# Mutating a minibinder against a CMP/dCMP-type deaminase

The target is a eukaryotic CMP/dCMP-type deaminase domain-containing protein.

Target sequence: MVRQGTYRVVYDCDGDDELEKAFEFMNLAILQAYMSVNVNTAFNVGSVIVIDDVVSSTGYSRELEGNKHSTECALEKLDNIRMARGAVLYTTLEPCSYRLSGKKSCAQRIIECGFQKVFFGVKEPDTFSRCEGVSVLVSAGIDVVCMKMLEEACLEPNRSLLNRDYL

Starting binder: MRDLSEEEIERHEREIRRGNLAALRRARRIIERAQRRGGPLNAREEEQIERIMREDIRPLGRLLKEVAQAARRLARRLAAQ

Modelled complex:
């Protein structure tokens, strides 16, 4: 029987050492999202892979050829994909659980690589379909934390897209 | 020592969040300049961004923890009398 993961929403660090580290890594993920070149059709996302409290890889939306998501880019830049086993992922938006292209979702990749925990800042709102990234990860035994106090900061790399109704 | 109200703590935390966002926007502008130049960040730009992330962004919730810890220390002193 597979252990089910946990889901928490936090609104501050509460002086907690893990959450203060996560706050730092999440701000690095936000910086990665700013590296994304804006397009009118997709969000800018940043991701950071941490192994034993050390940043081992980073990625941002469309960094690598093939219209790749930030987590996919971060995984490809690891020296050895097996290093992701037991790693922690910090990403600005909830990992996708579905792709229209039929490609493997970021949530599926996270599960297959064996990540133990995922932090993110924005639970993706329903637009055309409900995003189920959190539930998919939790069902696979991965612990998930939404750092709600970073929601506005995680959305900021996408402010022009969210407000784009001119030009 | 003056005790802080919940409203004063909340106002302080809102100010920290606002300052953090402003710092991130400053880092964004540096990145955008490099992108307009068509190149990667140069060493000076990297140092500026690192300084912003290290010095201008503060974690949330520390004030509330500090207040709680001070209250616990006071309670211990009173119980020891």
């Amino acid at each position: 029987m597979v252990r089910q993961g946990t889901y928490r929403v936090v609104y501050d660090c509460d002086g907690d050492d893990e959450l203060e580290k996560a706050f730092e890594f999440m701000n690095l993920a936000i910086l990665q999202a700013y590296m994304s070149v804006n397009v009118n059709t997709a969000f800018n996302v940043g991701s950071v892979i941490v192994i034993d409290d050390v940043v081992s890889s980073t990625g941002y939306s469309r960094e690598l050829e093939g219209n790749k998501h930030s987590t996919e880019c971060a995984l490809e830049k690891l020296d050895n994909i097996r290093m992701a086993r037991g790693a922690v992922l910090y990403t600005t938006l909830e990992p996708c659980s579905y792709r229209l292209s039929g490609k493997k979702s970021c949530a599926q990749r996270i599960i297959e690589c064996g990540f133990q925990k995922v932090f993110f800042g924005v639970k993706e709102p329903d637009t055309f379909s409900r995003c189920e990234g959190v539930s998919v990860l939790v069902s696979a035994g991965i612990d998930v934390v939404c750092m709600k106090m970073l929601e506005e900061a995680c959305l900021e790399p996408n402010r022009s897209l969210l407000n784009r109704d001119y030009l | 020592m003056r005790d802080l109200s919940e409203e004063e703590i909340e106002r302080h935390e809102r100010e920290i969040r606002r300052g953090n966002l402003a710092a991130l926007r400053r880092a964004r502008r540096i990145i955008e300049r490099a992108q307009r130049r068509g190149g990667p960040l140069n060493a000076r730009e990297e140092e500026q961004i690192e300084r912003i992330m290290r010095e201008d962004i503060r974690p949330l919730g520390r004030l509330l923890k500090e207040v709680a810890q001070a209250a616990r220390r006071l309670a211990r002193r009173l119980a020891a009398q």

The 81-residue binder rests two helices against the target. From helix 1, L21, L24, R28 and I31 pack against a surface that includes target I30, Y34, M35 and A153. From helix 2, I57, P59 and L60 gather around target F23. Salt bridges join binder R25 to target E156 and binder R62 to target E20.

All structures and binding effects here, however believable, are computed rather than measured. Each mutant is made from and compared with the parent, the best design so far.

## E46Q and K65R

Q: What follows from pairing E46Q with K65R in helix 2?

A: The modelled interface deteriorates sharply, leaving no reliable pose. In the parent, K65 packs against target D14 and G15 and hydrogen-bonds to the G15 backbone, while E46 makes no lasting contact. This pair alone cannot show which mutation is responsible.

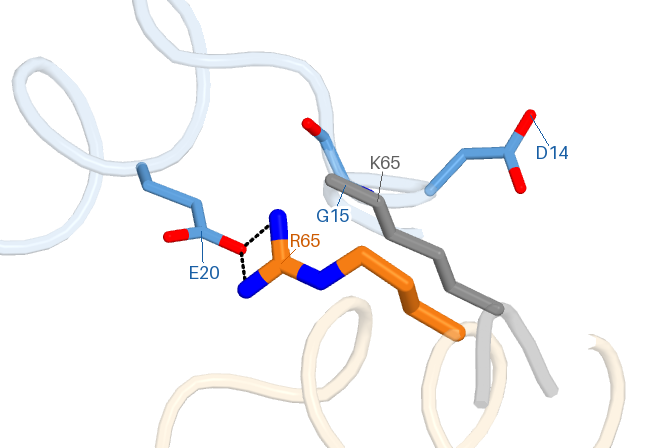
K65R near target D14, G15 and E20, with the old side chain gray, the new one orange and target residues blue. Throughout, dashed lines are the polar contacts of just the one model drawn; the description keeps to bonds found in a majority of the models.

## H12E

Q: How does H12E, in helix 1, fare?

A: The modelled interface deteriorates, and the binder's placement becomes uncertain. H12 has no steady hold on the target, so contacts do not explain this.

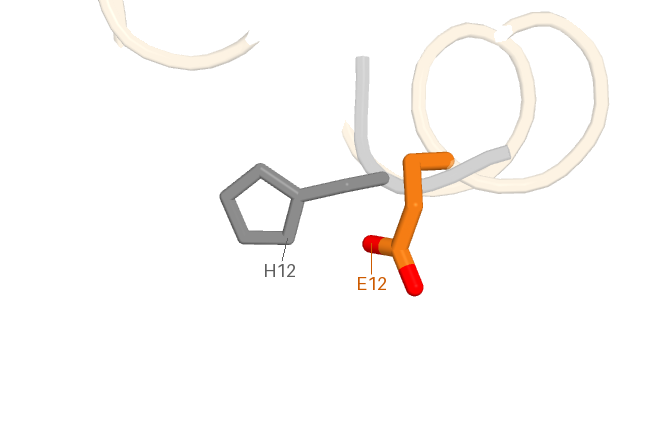
H12E, with no target residue close enough to draw.

## L24H and R58N

Q: What happens with L24H in helix 1 and R58N in helix 2?

A: Together they make the modelled interface deteriorate badly, with no dependable pose. L24 packs against target I30, whereas R58 only grazes target F23. A polar ring may suit I30 poorly, but neither mutation is isolated.

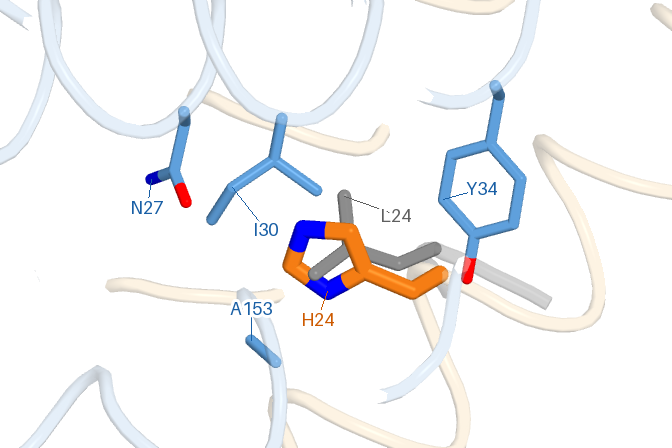
L24H beside target N27, I30, Y34 and A153.

## E46Q

Q: What does E46Q do alone?

A: The modelled interface again deteriorates sharply and loses its defined pose. Removing this helix 2 charge therefore suffices without K65R, whose own effect stays unknown. Since E46 has no regular target partner, the cause is unclear.

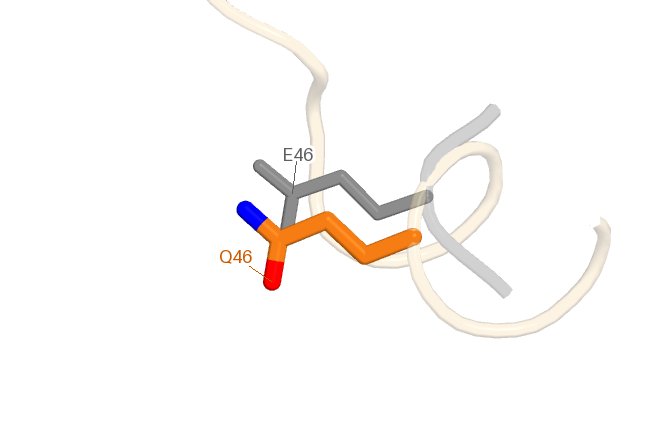
E46Q, with no target residue within drawing range.

## R58H and P59M

Q: How do the neighboring helix 2 mutations R58H and P59M compare with the parent?

A: The modelled interface holds about level. Neither new residue keeps steady contact, so P59's packing against target E20 and F23 disappears. The pose shifts: binder L60 leaves target D12, C13 and M149, while binder R17 and N20 settle against target M149 and F23. These exchanges may cancel, and the parent stays.

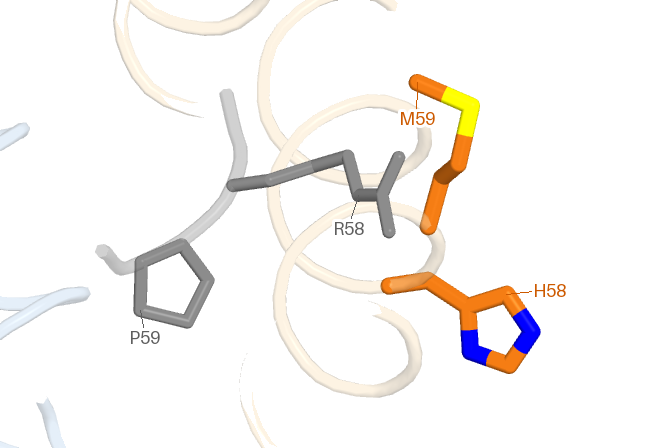
R58H and P59M, with the old binder laid onto the new pose and no target residue near enough to draw.

## L24Y

Q: What comes of L24Y in helix 1?

A: The modelled interface deteriorates severely, and no convincing pose emerges. Tyrosine, like histidine earlier, replaces the leucine against target I30 with a rigid, partly polar ring. The site may prefer an aliphatic side chain.

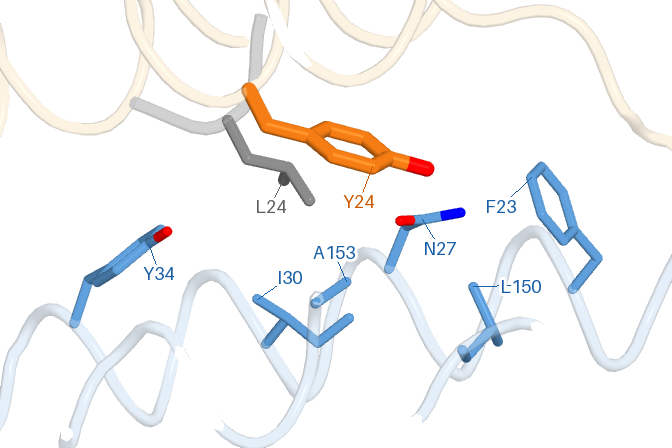
L24Y laid onto the parent's pose, among target F23, N27, I30, Y34, L150 and A153.

## R62Q

Q: What is the effect of R62Q in helix 2?

A: A large deterioration of the modelled interface follows, with the pose unresolved. Neutral glutamine cannot reproduce arginine's salt bridge to target E20, which probably helps anchor this parent.

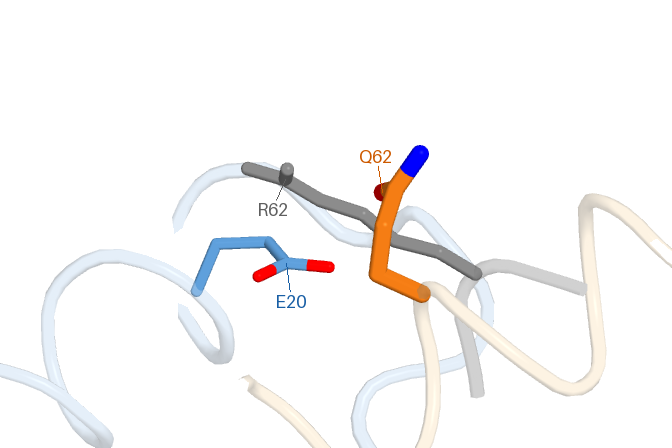
R62Q beside target E20.

## I57P and R62A

Q: And if I57P accompanies R62A in helix 2?

A: The modelled interface deteriorates greatly, without a trustworthy pose. Alanine cannot pair with target E20, and proline may bend the helix where I57 packs against target F23 and N27. Either could be responsible.

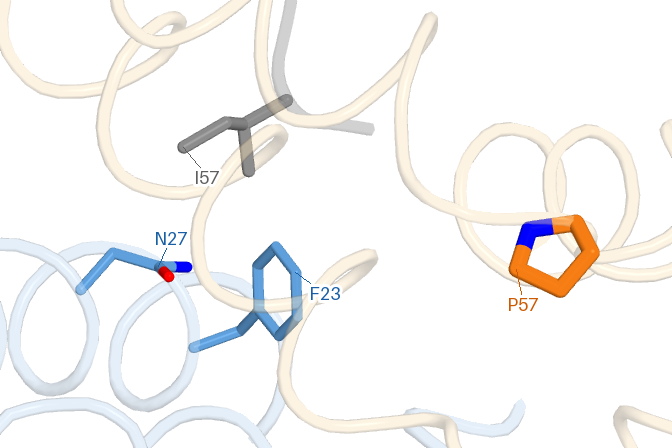
I57P laid onto the parent's pose, beside target F23 and N27.

## R17F and N20A

Q: What do R17F and N20A do in helix 1?

A: The modelled interface improves greatly, and this mutant becomes the parent. R17 only brushes target M149, but F17 packs against target F23, M149 and L150. A20 sits against F23, which asparagine hardly reached. Nonpolar side chains plausibly suit this greasy patch, though the credit cannot be divided.

The pose also shifts. Binder P59 leaves target F23, and binder L60 loses its hold on target D12 and C13. Binder E13 now packs and hydrogen-bonds with C13, close to the like charge of D12.

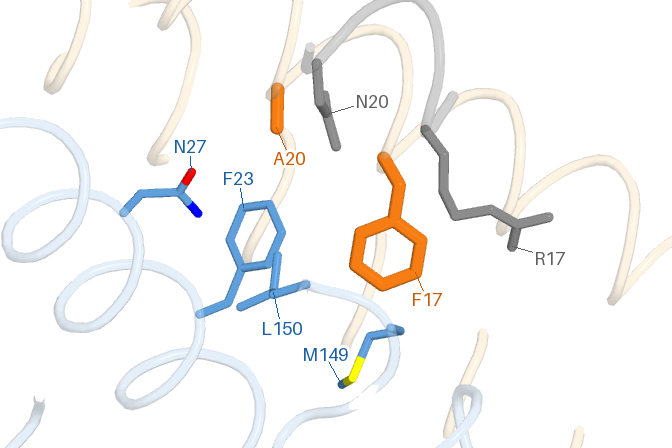
R17F and N20A with target F23, N27, M149 and L150.

## L21H

Q: Where does L21H, in helix 1, lead?

A: The modelled interface improves, so H21 is carried forward. Leucine packs against target E152 and A153, yet histidine keeps no steady contact. The salt bridge from binder R25 to target E156 also goes, as does binder E13's hydrogen bond. Meanwhile binder A27, M53 and K65 gain packing against target L31, E24 and D16, respectively. The benefit may come from this resettling.

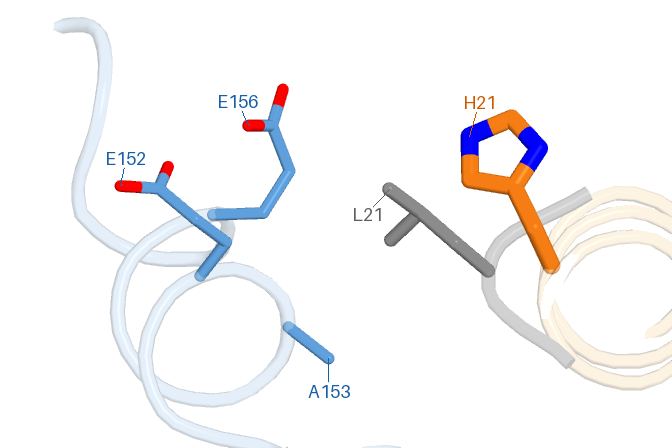
L21H near target E152, A153 and E156.

## R28E

Q: How does the helix 1 charge reversal R28E turn out?

A: The modelled interface deteriorates, and the binder adopts a different pose. R28 both packs against and hydrogen-bonds to target Y34, while E28 finds no stable partner. Shorter and negative, glutamate probably cannot replace arginine along that ring.

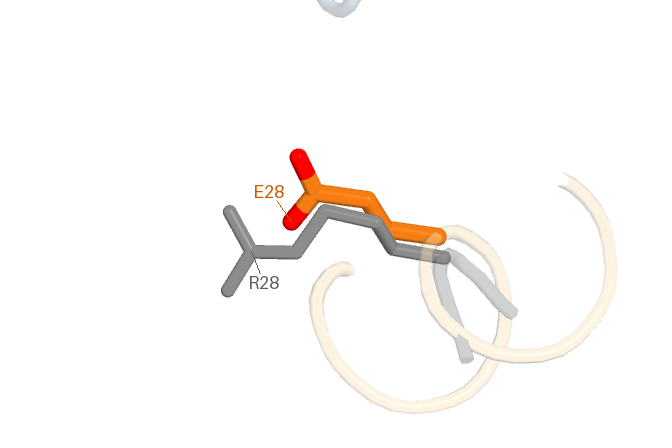
R28E, with the old binder laid onto the new pose and no target residue close enough to show.

## E13F

Q: What results from E13F in helix 1?

A: With it the modelled interface improves, giving a new parent. Glutamate touches target C13 but sits near the negative target D12. Phenylalanine packs against both, probably relieving repulsion while adding buried surface. Binder F17 and L64 also reach D12, L64 giving up C13, and binder R72 hydrogen-bonds to the C13 backbone.

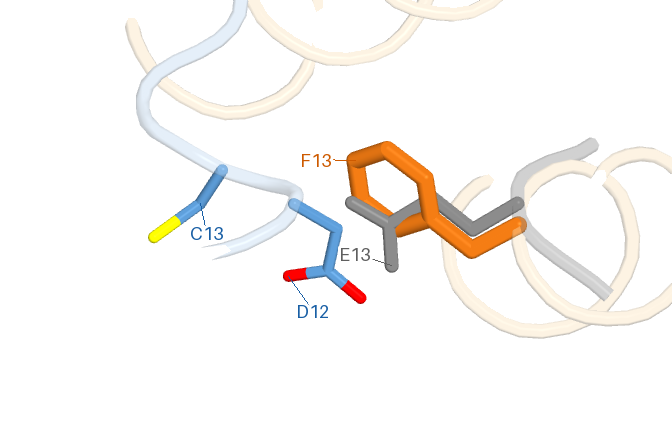
E13F beside target D12 and C13.

## L60I

Q: What happens with L60I in helix 2?

A: The modelled interface deteriorates sharply, and no pose can be trusted. L60 packs against target F23. Isoleucine is similarly hydrophobic but branches nearer the backbone, so shape probably matters here.

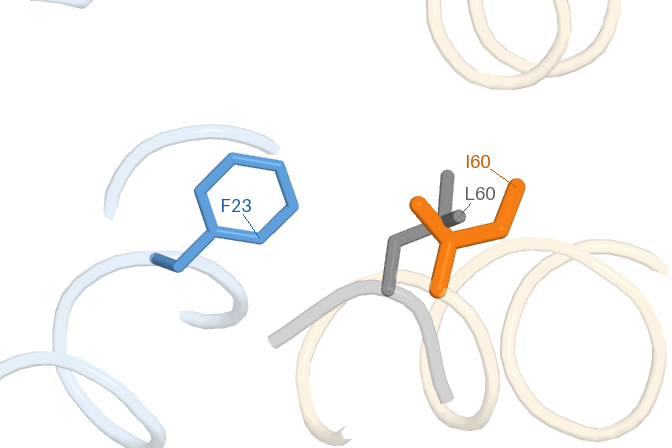
L60I laid onto the parent's pose, beside target F23.

## G61N

Q: How does G61N, in helix 2, fare?

A: Here the modelled interface deteriorates. Glycine lies just within reach of target E20 and F23. In the mutant's different pose, asparagine packs against target L31 and M35 and hydrogen-bonds to Q32 and the L31 backbone. The original arrangement may lack room for this side chain.

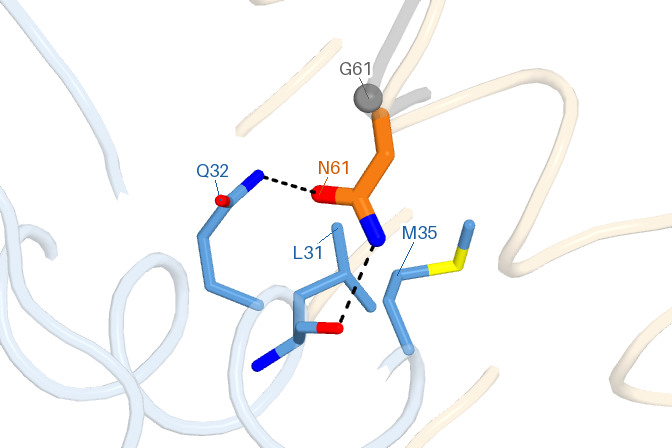
G61N with target L31, Q32 and M35, the old binder laid onto the new pose.

## R58K

Q: What does R58K change in helix 2?

A: The modelled interface is essentially unchanged, and the parent stays. Lysine keeps arginine's packing against target E24 but loses the salt bridge, and binder A20 slips off target F23. Neither loss appears costly.

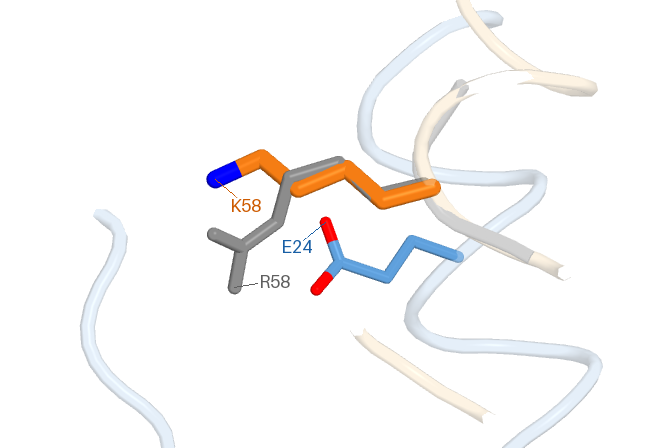
R58K beside target E24.

## What this target wants

The best design carries E13F, R17F, N20A and L21H, and its confidently modelled interface improves greatly on the start.

Final binder: MRDLSEEEIERHFREIFRGAHAALRRARRIIERAQRRGGPLNAREEEQIERIMREDIRPLGRLLKEVAQAARRLARRLAAQ

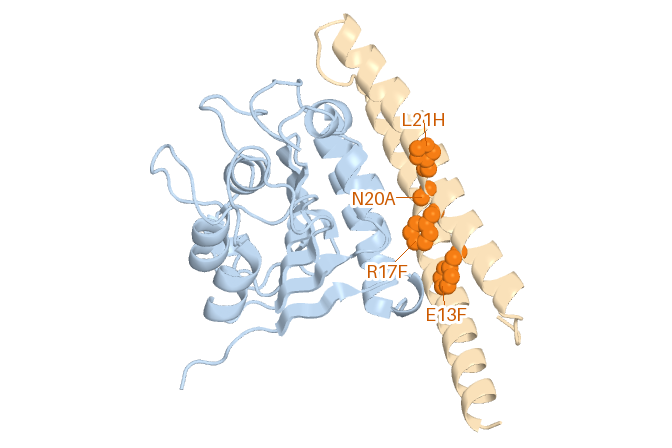
The final complex, with the target pale blue, the binder pale orange and side chains differing from the start as orange spheres.

The predictions favor nonpolar packing around target F23, supplied by binder I16, F17, A20, I57, L60 and L64. They favor aromatic F17 reaching target M149 and L150, and F13 instead of an acid beside target D12. Further along, binder L24, I31 and M53 cover target L31 and its neighbors, while binder R28 lies against target Y34.

Positive side chains suit the acidic rim: binder K65 pairs with target D17 and E20, and binder R58 with target E24, although lysine serves about equally there. Histidine is preferred to leucine at binder position 21, despite making no steady contact.

In the parents tested, the predictions disfavor tyrosine at binder position 24, glutamate at 28, isoleucine at 60, asparagine at 61 and glutamine at 62. They also disfavor H12E and E46Q, so even residues without lasting target contacts deserve care.